# Fitting a minibinder to a bacterial HAD family phosphatase

The surface this binder covers on its target, a bacterial HAD family phosphatase, has two parts. Helix 1 of the 76-residue binder lies across a patch of aromatic and polar side chains, while helix 3 rests on a largely nonpolar, helical patch. Nothing here is measured: every structure and every effect on binding is a model's prediction.

Target sequence: MHPPKRHPPVTAIAFDLGNVLIRVDQMRLVRYLAPYTQADPQEILALTFASSLKSAYDTGRLSTQEFYQQLIDRLSCSLPYEKFCQYWTGIFSLEEGMEAVIDRLQERYPLLIVSNTDPLHLDYVRTKFRVLRHFKRYILSYQLGCQKPEAGIYQALIAALEQPPEQCLFIDDLWPNVAAACQHGLQAWQFFSAAELIEQLASRGLW

Starting binder: DKEEKRRIKKLLENIVYEIGDNVKELFPNLPKEERKKIFKKLNKFILELFKKIFKDEDDDDILKFKIMIDNLEDKL

The predicted pose of the binder on its target:
């Protein structure tokens, strides 16, 4: 005698920022930096998006000035700080369809951001993109000193919720982040597109 | 189209992550170098499949996928 399983209600929705709300063009940054260095595109890409240097910046162990200095040292380049800031932030665009999704969801749910990010990126995208004005709570790696999929960022999200974690829907484009959210008792979906997200929400009566 | 290719890319990335997790879970007592060899062999096929699917695309996606694999290998 087993009753049918039921989905917990959803009373809050937490969103990843990069490649969910705001598309990130990593190769555009590589092309911006290439004229200033002898490093090849693979080296530039690895250093700026897949390195312990980037992780230290994303977890607040480096200030923006310290990150900049180490970056230009490793690339052996003389890029001025103002130019670095311009290039570092000049890689964002709105994820197609997500402005309309957020406009509808913010009327029904408290919305949160949970992001592995740095302060220069966050300040720029919050200023640039209206969609982020609907989020009053930001759970940010550089403020916490830890990042997804580490436990600390999910614990911070859960501490910010008014309801149990199983009533929060967590949406992220990276599978390890989604899997870790599930392990912390959140409902979690991998993001593919706004159209698929709308279909998933509709199938659950959340749209 | 662009949306379907983005979906396929994410699904192939998911497989690479699952391989990494399984190598760590199934072989926790192997030396790190041996786990890296297993990881590399299993992902060789996935990388070749990725190259075939995205052969008409910008090399940018292939480069990013290779860097993702290398980064996960270093964490084994």
């Amino acid at each position: 005698m087993h009753p049918p399983k039921r989905h917990p209600p959803v009373t809050a929705i937490a969103f990843d920022l990069g490649n969910v709300l705001i598309r990130v063009d990593q190769m555009r940054l590589v092309r911006y930096l290439a004229p200033y260095t002898q490093a090849d595109p693979q080296e530039i890409l690895a250093l700026t998006f897949a390195s312990s240097l980037k992780s230290a910046y994303d977890t607040g162990r480096l200030s923006t000035q310290e990150f900049y200095q180490q970056l230009i040292d490793r690339l052996s380049c003389s890029l001025p700080y103002e130019k670095f800031c311009q290039y570092w932030t000049g890689i964002f665009s709105l994820e197609e369809g997500m402005e309309a999704v957020i406009d509808r969801l913010q009327e029904r749910y408290p919305l949160l951001i949970v992001s592995n990010t740095d302060p220069l990126h966050l300040d720029y995208v919050r200023t640039k993109f209206r969609v982020l004005r609907h989020f009053k709570r930001y759970i940010l790696s550089y403020q916490l000193g830890c990042q997804k999929p580490e436990a600390g960022i999910y614990q911070a999200l859960i501490a910010a919720l008014e309801q149990p974690p199983e009533q929060c829907l967590f949406i992220d484009d990276l599978w390890p982040n989604v899997a870790a959210a599930c392990q912390h008792g959140l409902q979690a979906w991998q993001f593919f597109s706004a159209a698929e997200l709308i279909e998933q929400l509709a199938s659950r009566g959340l749209w | 189209d662009k949306e379907e290719k983005r979906r396929i890319k994410k699904l192939l990335e998911n497989i690479v992550y699952e391989i990494g997790d399984n190598v760590k879970e199934l072989f926790p007592n192997l030396p790190k170098e041996e786990r890296k060899k297993i990881f590399k062999k299993l992902n060789k096929f996935i990388l070749e499949l990725f190259k075939k699917i995205f052969k008409d695309e910008d090399d940018d996606d292939i480069l990013k996928f290779k860097i993702m694999i290398d980064n996960l290998e270093d964490k084994l």

Each step applies mutations to the best design so far, initially the starting binder.

## The two patches

Is binding preserved, improved or reduced after K10Q+N71H? Improved, the model predicts. On helix 1, Q10 keeps the lysine's hydrogen bond to the backbone of target F191 and packs against target Q190 instead of F192, which the binder's E3 and R6 now cover. On helix 3, N71 only grazes target A50, whereas H71 packs against it and hydrogen-bonds to its backbone. Either mutation could be responsible, and both carry forward.

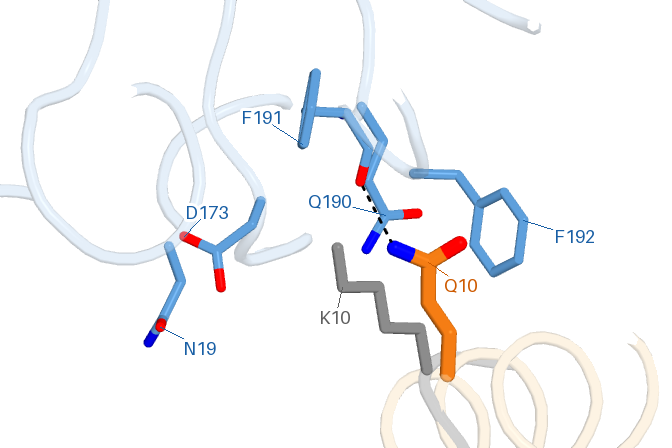
K10Q near target Q190, F191 and F192, with the old side chain gray, the new one orange and target residues blue. Only one of the repeated predictions is pictured each time, with dashes for its possible hydrogen bonds; the discussion ignores those that don't recur across predictions.

Would Y17A+L63F tighten or loosen the grip on the target? Loosen it greatly, by prediction. Y17 normally rests on target P176, and L63 sits among target M27, P41, Q42 and L45. The variant cannot be placed reliably, so any explanation is inference: alanine removes a ring suited to lying against proline, and phenylalanine may crowd its site.

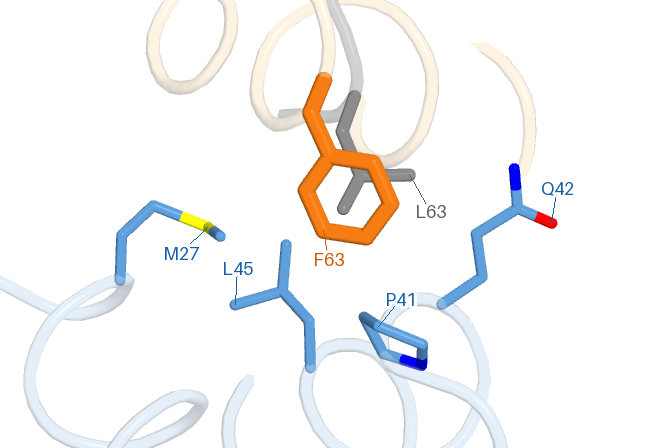
L63F with target M27, P41, Q42 and L45.

Does N14S+K64W hurt or help? It hurts predicted binding badly. Like the asparagine, S14 touches target W175 and hydrogen-bonds to Q190. W64 keeps target L45 but trades M27 for Q26, F49 and A50, while the binder's E3 and R6 leave target F192. The bulky ring may shift the binder, though serine's share is unknown.

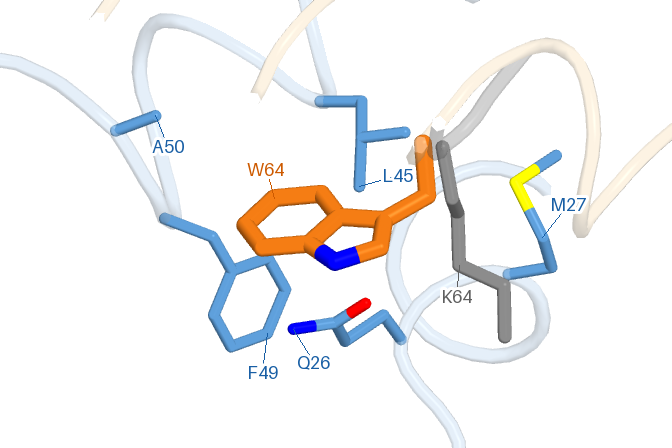
K64W with target Q26, M27, L45, F49 and A50.

Is E3D+R6H+N14F worth making? Probably not; binding is predicted to fall sharply, and no dependable pose emerges. E3 and R6 lie against target F192, with R6 also bonding to its backbone, and shorter replacements may not reach. Phenylalanine at 14 cannot make asparagine's hydrogen bond to target Q190.

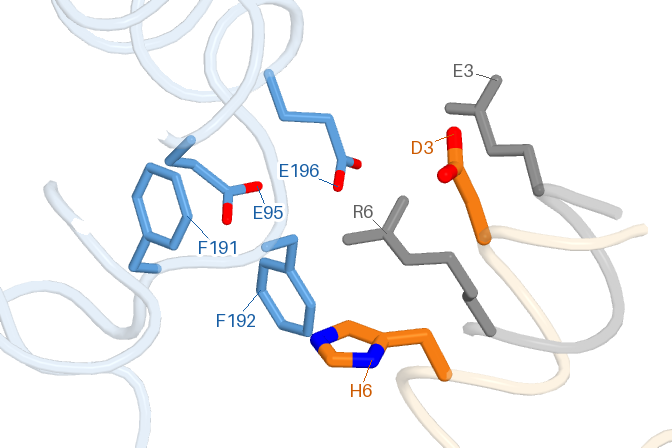
R6H and E3D near target E95, F191, F192 and E196.

## Around target M27, L45 and W175

Does the E18L+K64T variant bind less well than the best design so far? No, about as well in the model. L18 gives up the glutamate's contact with target W175, and T64 touches target M27 and L45 just as lysine does. Neither original charge seems essential. With no gain, the pair is set aside.

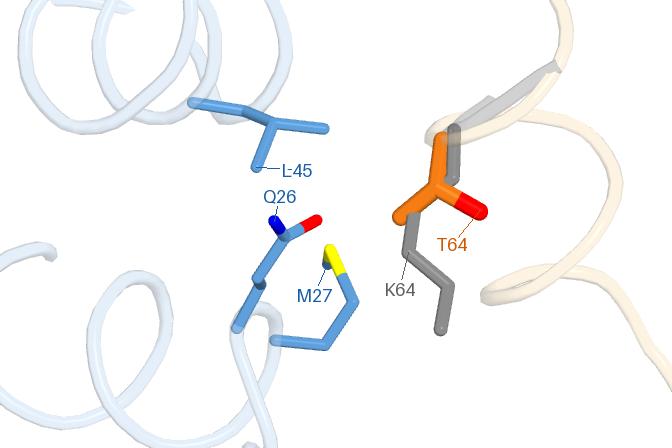
K64T with target Q26, M27 and L45.

True or false: the L63I+K64E+I67V variant binds less tightly than the best design so far. False; it is predicted to bind more tightly. I63 retains target M27, P41 and Q42 but lets go of L45. E64 still lies on target M27 and L45, and V67 on Q42, L45 and A46. Compact, branched side chains may fit this shallow-looking patch more comfortably, but no new contact explains the gain. All three mutations carry forward.

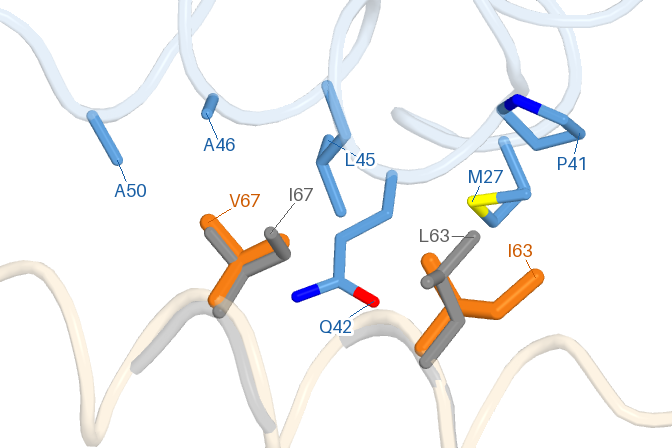
L63I and I67V with target M27, P41, Q42, L45 and A46.

## Along target F192 and P176

Does Q10V+E18R preserve, improve or reduce binding? It reduces predicted binding. V10 still touches target F192 but loses Q190 and the hydrogen bond to the F191 backbone, which a hydrocarbon side chain cannot make. R18 rests on target W175 without the glutamate's hydrogen bond. The binder's E3, R6 and R7 also stop packing on F192, suggesting a poorer seat for helix 1.

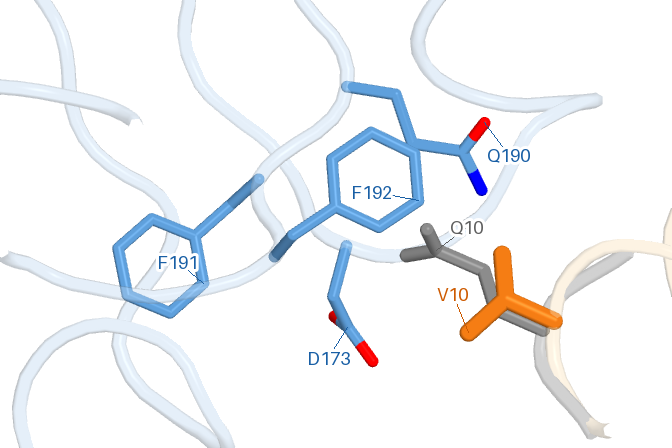
Q10V with target D173, Q190, F191 and F192.

Would E3S+Y17R+H71Y make the grip tighter or looser? Much looser, the model says. S3 no longer reaches target F192, and the binder's R6 stops packing there too. R17 still meets target P176, but with a flexible, charged chain in place of a ring. Y71 touches target A50 and S51 without histidine's backbone hydrogen bond. New polar contacts from the binder's R6 and Q10 evidently do not compensate.

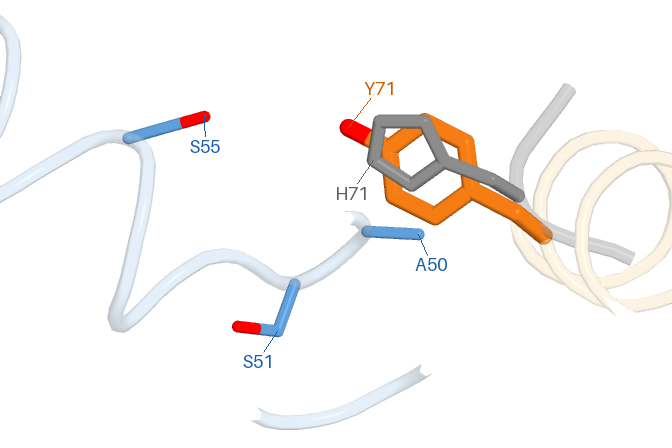
H71Y with target A50, S51 and S55.

Is E3Q+Y17N a help or a hindrance? A severe hindrance to predicted binding. Q3 leaves target F192 and merely brushes S193, while the binder's R6 swaps its bond to the F192 backbone for a salt bridge with target E95. N17 still touches target P176, so contact alone may be insufficient: a small amide offers proline much less surface than tyrosine does.

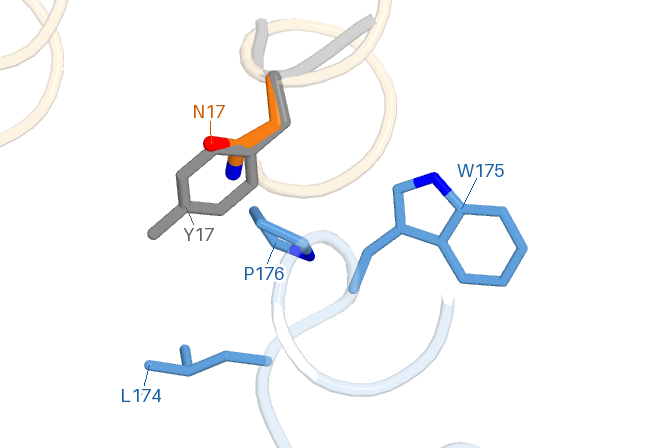
Y17N with target L174, W175 and P176.

What about E3K+Y17R: is it worth it? Probably not; a steep drop in binding is expected, with no convincing pose. Lysine reverses the charge of a residue lying on target F192, and arginine replaces the ring on target P176. Adding positive charge to an already basic helix 1 could contribute, but the two mutations cannot be separated.

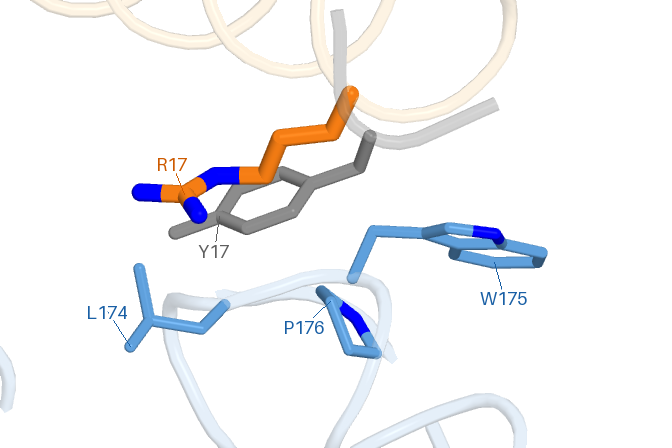
Y17R with target L174, W175 and P176.

## Near target Q42 and D173

Does E64R+D70L bind less well than the best design so far? No, the predictions are about level. R64 keeps the contacts with target M27 and L45 despite the reversed charge, which suggests that the side chain's carbon stem does the packing. L70 loses aspartate's hydrogen bond to target Q42 at no apparent net cost. Neither mutation is kept.

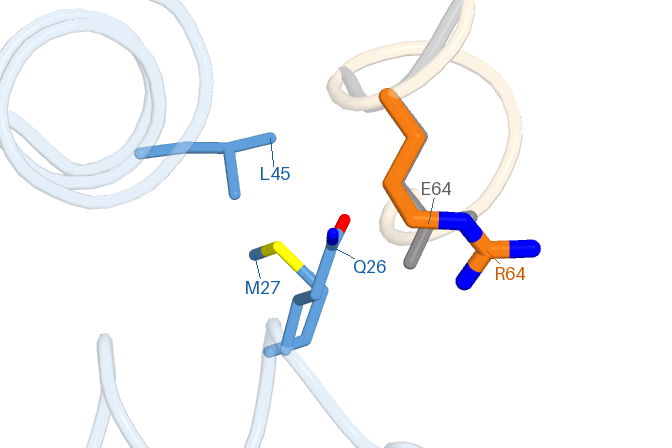
E64R with target Q26, M27 and L45.

True or false: Q10K+E18D+L72Q weakens binding. False; modelled binding is roughly equal. K10 gives up target Q190 and the F191 backbone bond but forms a salt bridge with target D173, plausibly an even exchange. The shorter D18 only skims target W175, and position 72 has no lasting target contact as either residue. The best design so far stands.

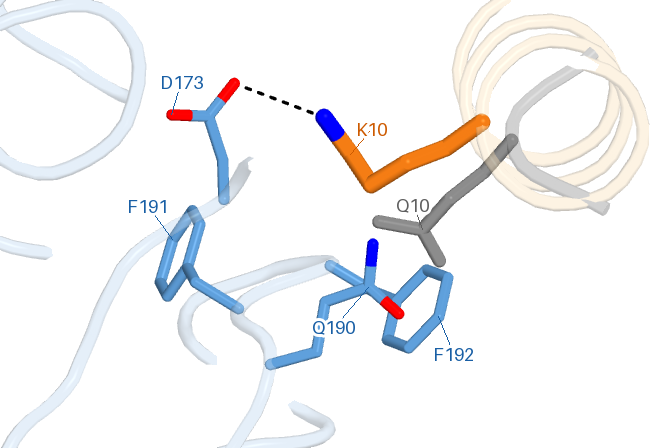
Q10K with target D173, Q190, F191 and F192.

## Across helices 1 and 3

After R6I+E18L+I63S, is binding preserved, improved or reduced? Greatly reduced in the prediction, which finds no trustworthy pose. Isoleucine cannot make R6's hydrogen bond to the backbone of target F192, and serine withdraws nonpolar bulk from target M27, P41 and Q42. E18L, beside target W175, was tolerated earlier, so suspicion falls mainly on the other two.

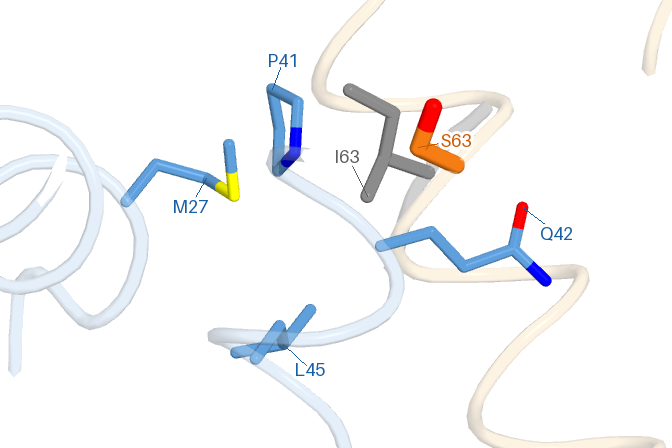
I63S with target M27, P41, Q42 and L45, the variant laid onto the earlier design's pose.

Would R7M+E18A+E64D tighten or loosen the hold? Loosen it considerably, according to the model, and the pose becomes uncertain. R7 packs on target F192 and pairs with target E196, a salt bridge methionine cannot form. Alanine removes E18's hydrogen bond to target W175, and aspartate offers less carbon to target M27 and L45. Since positions 18 and 64 have accepted other changes, R7M is a reasonable but unproven suspect.

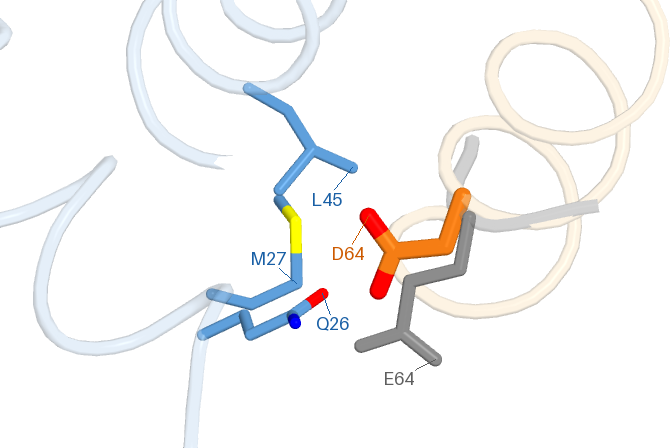
E64D with target Q26, M27 and L45, the variant laid onto the earlier design's pose.

Does Q10K+E18D+K66I help or hurt? Neither, by prediction. K10 again trades the bond to the target's F191 backbone for a salt bridge with D173, and this time D18 holds a hydrogen bond to target W175. I66 hardly reaches target Q42, against which the lysine packs, so that contact appears dispensable. The variant is not adopted.

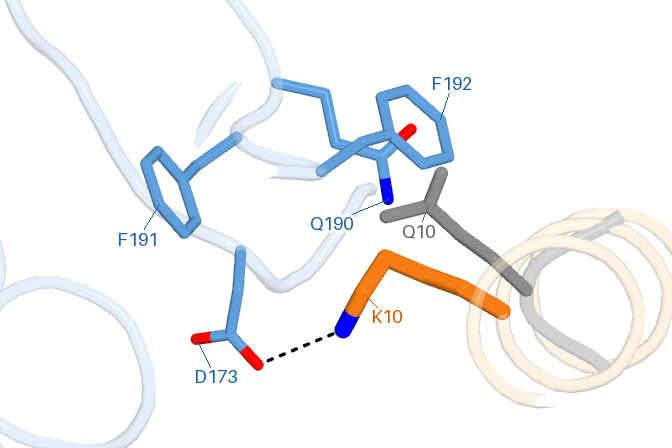
Q10K beside target D173, Q190, F191 and F192.

## From target R31 to A50

Is there a case for Y17R+D60S? Probably not; predicted binding falls a long way. D60 normally packs on target M27 and forms a salt bridge with R31. The variant binds in a different modelled pose, with S60 against target R28 and the backbone of G90 to F92, and R17 away from target P176. Removing anchors from both helices may let the binder wander.

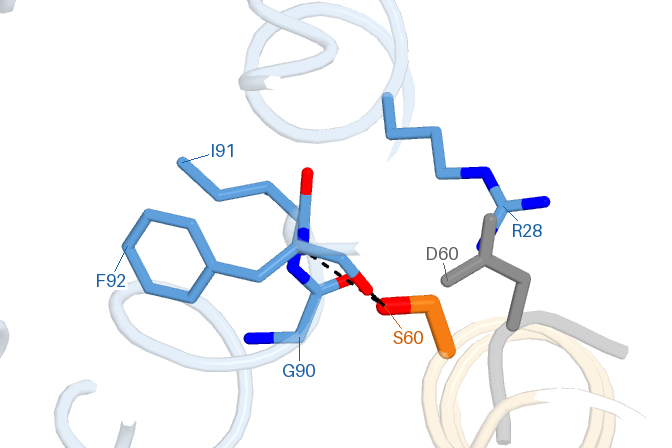
D60S with target R28, G90, I91 and F92, the old binder laid onto the new pose.

Does Y17V+V67F bind less well than the best design so far? Yes, far less well in the model, which settles on no reliable arrangement. Valine is nonpolar but lacks the tyrosine's reach and flat face toward target P176. Phenylalanine may be too large for V67's place among target Q42, L45 and A46.

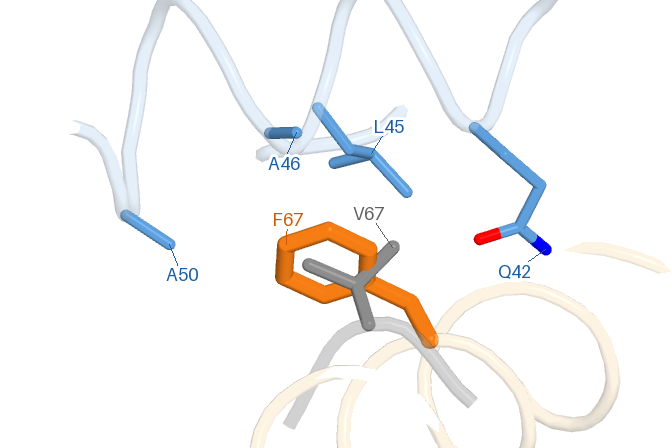
V67F with target Q42, L45, A46 and A50.

True or false: Q10K+E18D+H71Y binds less tightly than the best design so far. False; the two are predicted to be about equal, so nothing is replaced. K10 pairs with target D173, D18 grazes target W175, and Y71 packs on target A50 and S51 without histidine's hydrogen bond. Tyrosine thus seems acceptable at 71, pointing to positions 3 and 17 as the likelier trouble in E3S+Y17R+H71Y.

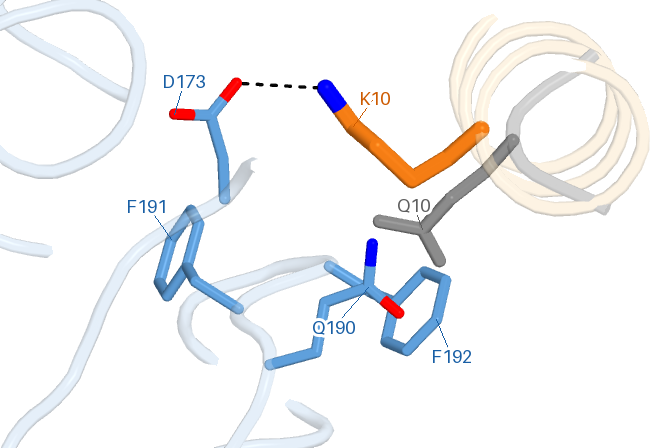
Q10K near target D173, Q190, F191 and F192.

## The whole interface

The best design overall carries K10Q+L63I+K64E+I67V+N71H. It is predicted to bind far better than the starting binder, with a confidently modelled interface.

Final binder: DKEEKRRIKQLLENIVYEIGDNVKELFPNLPKEERKKIFKKLNKFILELFKKIFKDEDDDDIIEFKVMIDHLEDKL

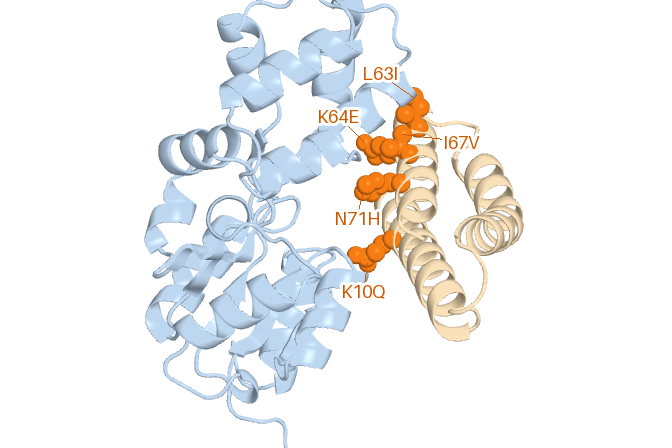
The final complex, with the target pale blue, the binder pale orange and side chains that differ from the start as orange spheres.

On helix 1, the predictions favor long side chains around target F192: E3, R6 and R7, the last also pairing with target E196. Position 10 suits a polar partner, either glutamine for the target's F191 backbone or lysine for D173. N14 links target W175 and Q190, and Y17 covers target P176. Every variant replacing E3 or Y17 fares far worse, although neither is ever changed alone.

On helix 3, they favor D60 opposite target R31, compact nonpolar residues at 63 and 67 against the target's P41–A46 stretch, and histidine or tyrosine at 71 against target A50. Position 64 accepts either charge, and positions 18, 66, 70 and 72 also tolerate some change.

With the caution that all these mutations come in combinations, the predictions argue against large aromatics at 14, 63, 64 or 67, serine at 60 or 63, valine at 10, and giving up the arginines at 6 and 7 or the tyrosine at 17.